Q: The target is a DNA-binding helix-turn-helix protein from Providencia: MNNNHTISEIIGHKIKFIRERKKLPLQEVADAVGIDEMQQIRYEKGQSRIPIDKLKQYADYFGINMVTFFIFTEVEKKKIREHVKKTEKFIS

The starting binder is a nanobody: QVQLVESGGGLVQPGGRLRLSCAASGFTFREAELQWYRQSPGTERELVAAISDQDWGTDYGDSVKGRFTISRDNAKTTVYLEMNSLKPEDTATYYCSAFNSFHTYWGRGTQVTVSS

Where do they meet?

A: Around one target helix spanning E9 to R21, and the loop at T73 leading into another, E74 to K79. Numbering is sequential along each chain, without an antibody scheme. Structures and the effects of swaps are all computed predictions, not measurements.

Q: What does E33L + F99V do to the binder?

A: E33, in CDR1, hydrogen-bonds to target T73 and the backbone of E74 and V75; F99, in CDR3, rests against target I71 and T73. Predicted affinity decreases sharply, and no reliable binding arrangement emerges. Leucine's side chain cannot hydrogen-bond, but either swap could be responsible.

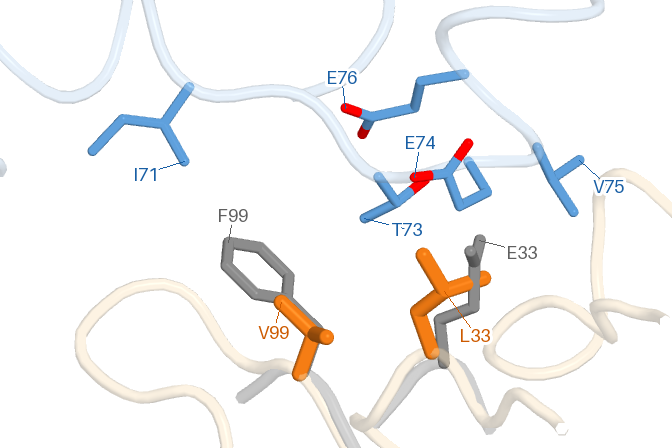
E33L + F99V overlaid on the earlier pose near target I71 and T73 to E76, with old side chains gray, new ones orange and target residues blue. Only one of the repeated predictions is pictured each time, with dashes for its possible hydrogen bonds; the text counts only contacts that most of the models share.

Q: And S52T + D59N, in CDR2?

A: S52 touches target V75, while D59 lies near target E74 and K78 and salt-bridges R81. The pair is expected to hurt. T52 still meets V75, and N59 hydrogen-bonds to E74's backbone. The R81 bridge disappears, as does one from binder D53 to target R21, possibly outweighing gains elsewhere.

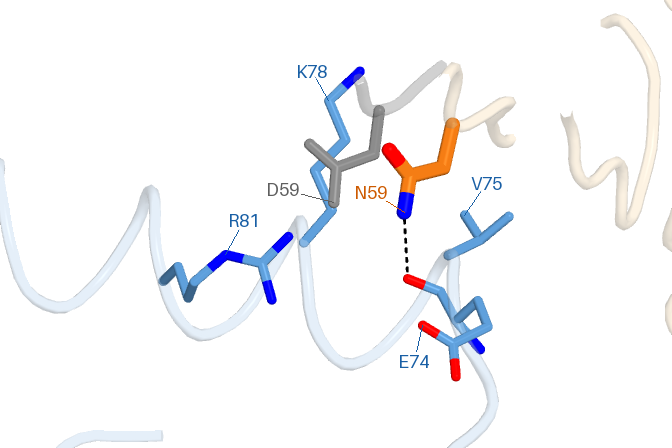
D59N with target E74, V75, K78 and R81.

Q: What about F99Q?

A: This replaces the ring against target I71 and T73. Predicted binding is improved, making this variant the current lead. Q99 keeps only the T73 contact, and binder W56 now lies toward target E9, I10 and H13. The more flexible, polar side chain may let the nanobody settle differently.

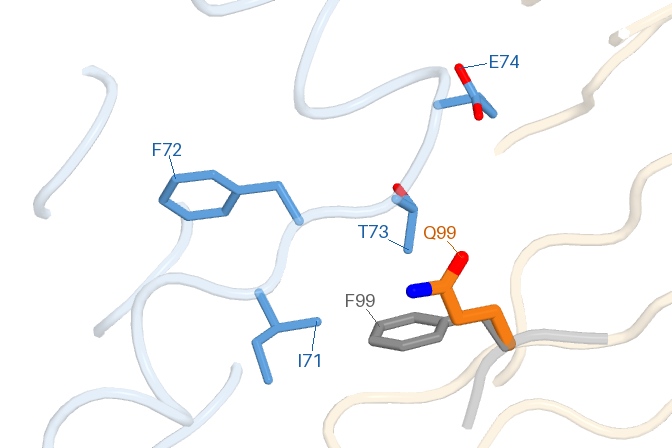
F99Q near target I71 to E74, with the old binder overlaid on the new pose.

Q: How does A50I fare?

A: A50, in CDR2, only grazes target E74 and V75. The swap is computed to be strongly unfavorable, leaving no convincing placement. There is probably too little room for isoleucine.

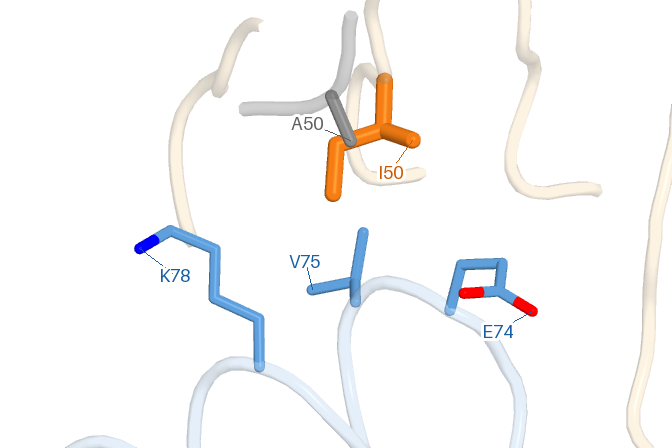
A50I with target E74, V75 and K78.

Q: And E31W?

A: E31, in CDR1, touches target F17 and salt-bridges R21, close to the like-charged E20. This variant is predicted to bind more weakly. Tryptophan finds no consistent contact, so it seems to surrender the charge pair for nothing.

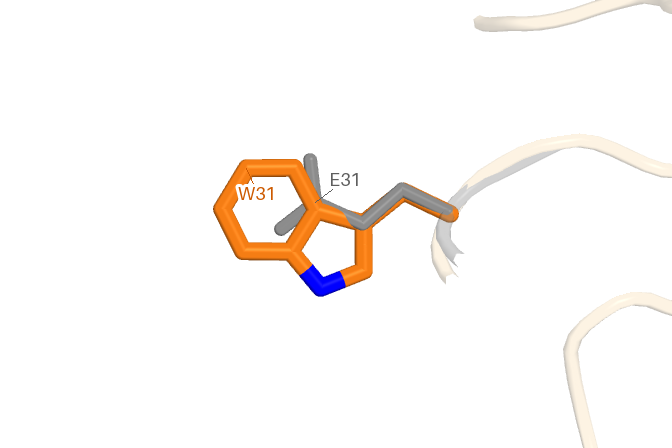
E31W, with the old binder overlaid on the new pose and no target residue near enough to draw.

Q: What happens with E31S + E33N?

A: These glutamates hold target R21 and the T73 to V75 stretch, respectively. Predicted binding is greatly reduced, and the complex becomes uncertain. Losing either negative charge could matter.

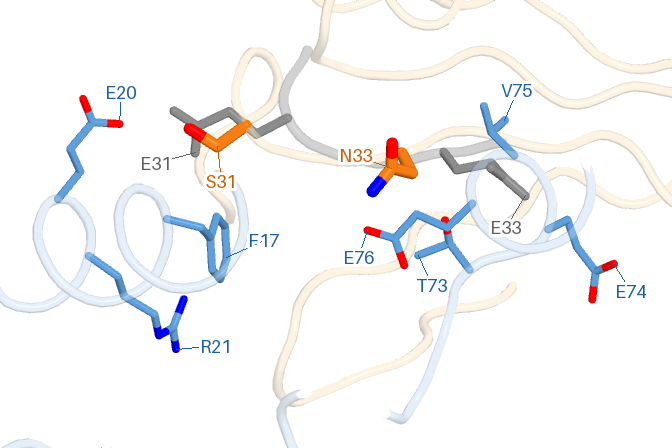
E31S + E33N with target F17, E20, R21 and T73 to E76.

Q: What about S52T alone?

A: Serine sits against target V75, and replacing it is expected to hurt badly. Threonine still touches V75, while binder S101 and F102 pick up target T68 and N65. These contacts do not explain the drop.

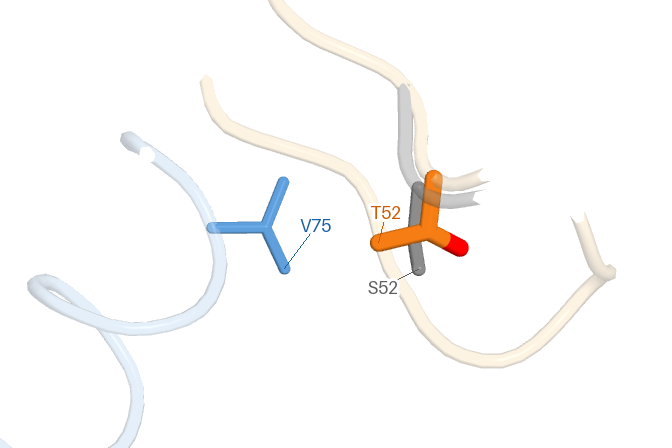
S52T beside target V75, with the old binder overlaid on the new pose.

Q: And T28E + E33N?

A: T28, in CDR1, just brushes target R21, whereas E33 hydrogen-bonds along target T73 to V75. Predicted affinity decreases steeply, with no dependable docking. The recurring E33N is the likelier cause, though it is not isolated.

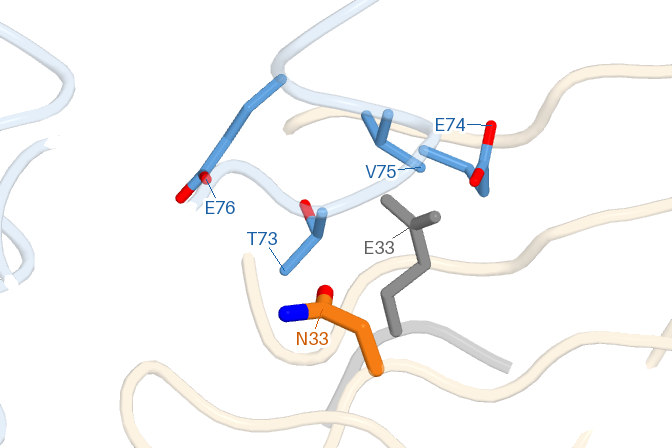
E33N with target T73 to E76.

Q: What does E33Y do?

A: Here only the glutamate at target T73 to V75 changes. The variant is predicted to bind far more weakly and cannot be placed reliably. A carboxylate suits the exposed backbone NH groups at the start of a helix, a role tyrosine probably cannot fill.

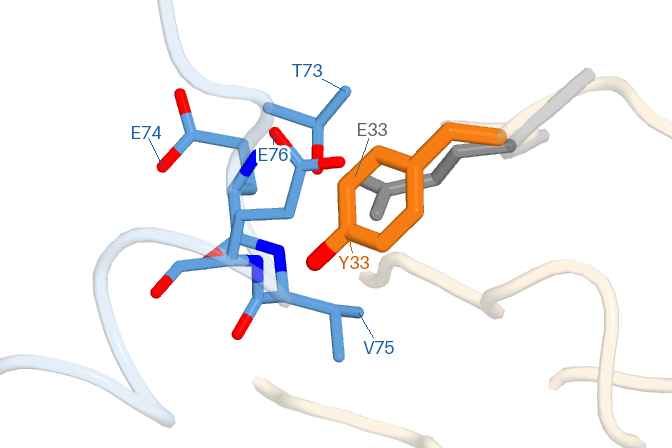
E33Y overlaid on the earlier pose beside target T73 to E76.

Q: How about S101D, in CDR3?

A: S101 touches target F17. Predicted binding is essentially unchanged, so the current lead stays. Aspartate salt-bridges target K14 and R21, with a backbone hydrogen bond to T68. The cost of stripping water from those charges may cancel the gain.

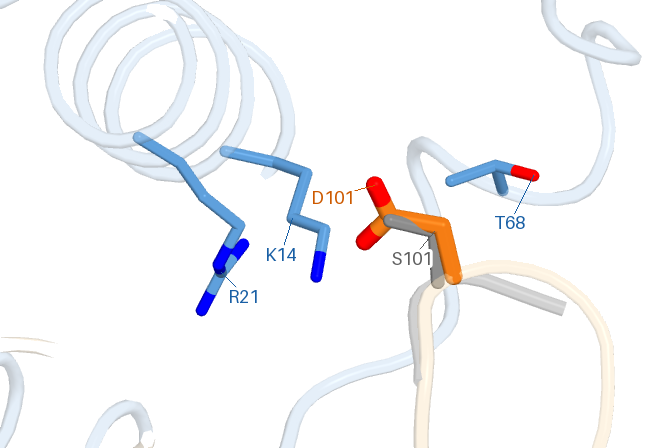
S101D with target K14, R21 and T68, the old binder overlaid on the new pose.

Q: And E33F + W56R?

A: E33 holds target T73 to V75, while W56, in CDR2, spans target E9, I10, H13, E76 and K79. The combination is computed to be highly unfavorable and yields no trustworthy structure. Lost hydrogen bonds, lost ring packing or both could explain it.

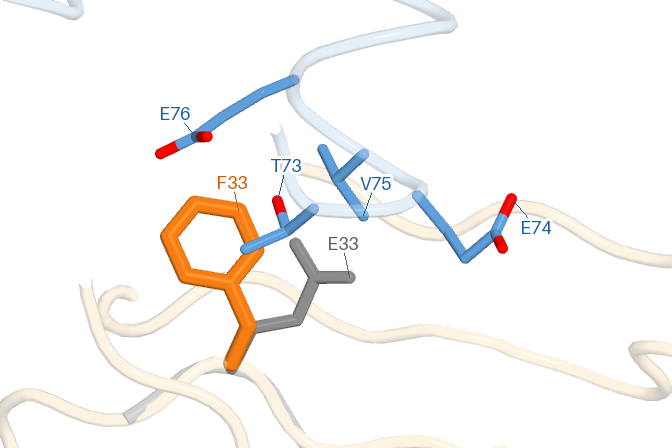
E33F overlaid on the earlier pose beside target T73 to E76.

Q: What about W56G?

A: Removing the ring that touches both target helices is expected to hurt severely. Glycine makes no lasting contact, and a new salt bridge from binder D55 to target K79 apparently cannot replace the packing.

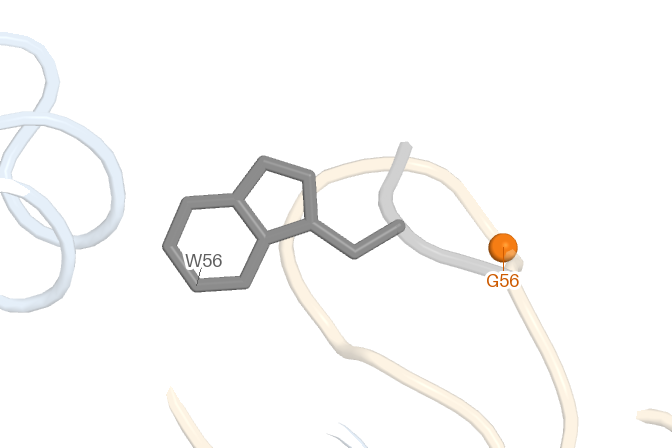
W56G, with the old binder overlaid on the new pose and no target residue within drawing range.

Q: How does S101W fare?

A: The serine again starts against target F17. Predicted affinity stays about level, and the swap is not kept. Tryptophan lies against target R21 and K22 instead, perhaps an even trade.

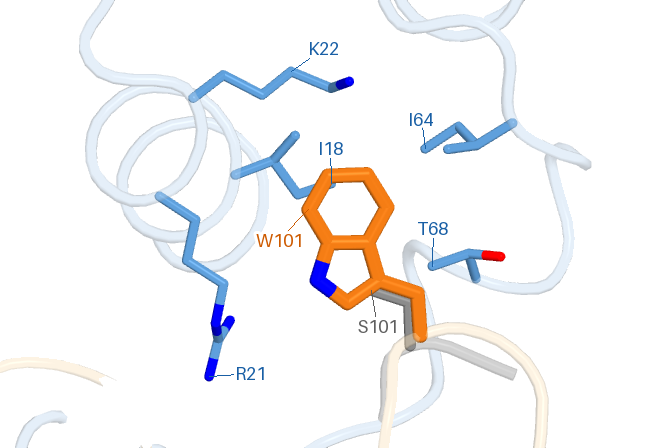
S101W near target I18, R21, K22, I64 and T68, with the old binder overlaid on the new pose.

Q: And D59K + S101V?

A: D59 touches target K78 and pairs with R81, but sits near the negative E74; S101 touches target F17. Predicted affinity increases, and this becomes the current lead, retaining F99Q. K59 salt-bridges E74 and still touches K78, while V101 nestles against target K14, F17 and I18. Binder F102 gains target R21, and binder Y37 loses its hydrogen bond to E74. Both relieved repulsion and added nonpolar packing are plausible reasons, but their shares cannot be separated.

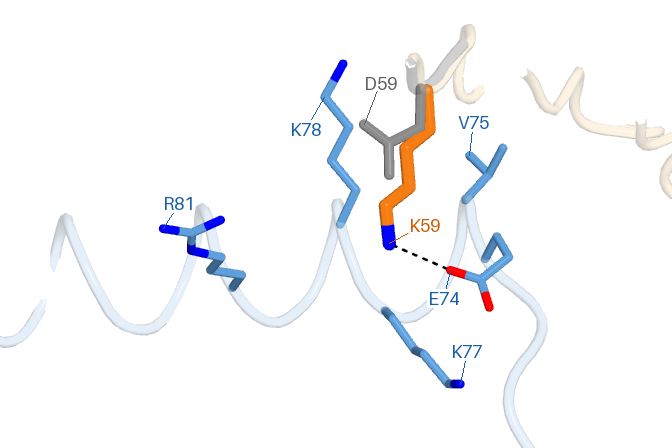
D59K with target E74, V75, K77, K78 and R81.

Q: What does E33D do?

A: E33 still hydrogen-bonds to target T73 and the backbone of E74 and V75. Predicted binding is drastically reduced, with no clear bound arrangement. Aspartate keeps the charge but is one carbon shorter, suggesting that reach matters too.

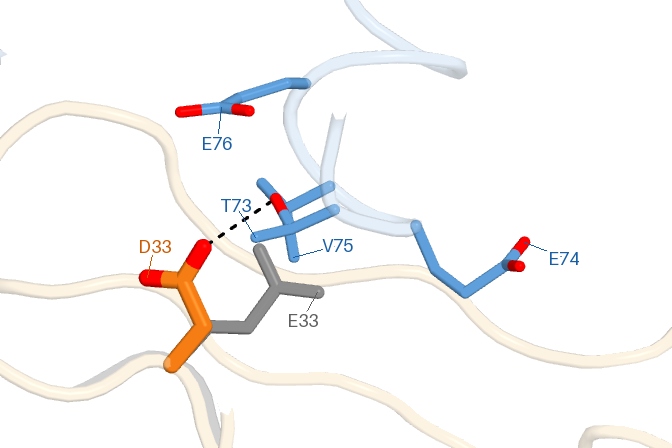
E33D with target T73 to E76.

Q: And W56L?

A: In the current lead, W56 hydrogen-bonds to target E9 and contacts I10, H13, E76 and K79. The variant is predicted to bind more weakly. Leucine retains only K79, probably because it is too small to span both helices.

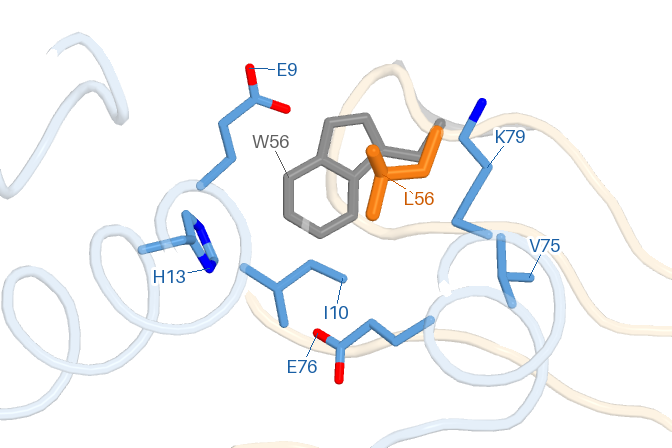
W56L with target E9, I10, H13, V75, E76 and K79.

Q: Which design comes out best overall?

A: D59K + F99Q + S101V, which is predicted to bind far more tightly than the start and has a confidently modelled interface: QVQLVESGGGLVQPGGRLRLSCAASGFTFREAELQWYRQSPGTERELVAAISDQDWGTKYGDSVKGRFTISRDNAKTTVYLEMNSLKPEDTATYYCSAQNVFHTYWGRGTQVTVSS

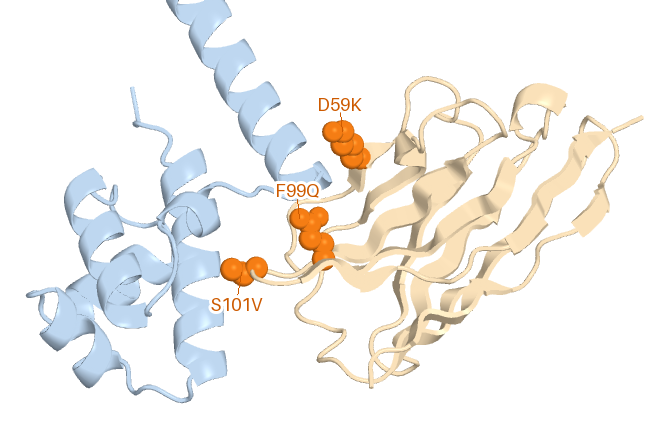
The whole final complex, with the target pale blue, the binder pale orange and side chains that differ from the start as orange spheres.

Q: So what does this target want from a binder?

A: The predictions favor two anchors: glutamate at binder position 33, reaching target T73 and the backbone of E74 and V75, and tryptophan at binder 56, bridging the helices. They prefer glutamine to phenylalanine at binder 99 and glutamate to tryptophan at 31. Lysine at 59, facing target E74, is favored together with valine at 101, which joins binder F102 on the target's nonpolar F17 and I18 patch.

They argue against replacing binder E33, even with aspartate, shrinking W56, or enlarging A50 or S52 beside target V75. New contacts alone are not enough: aspartate and tryptophan at binder 101 each make some without improving predicted binding.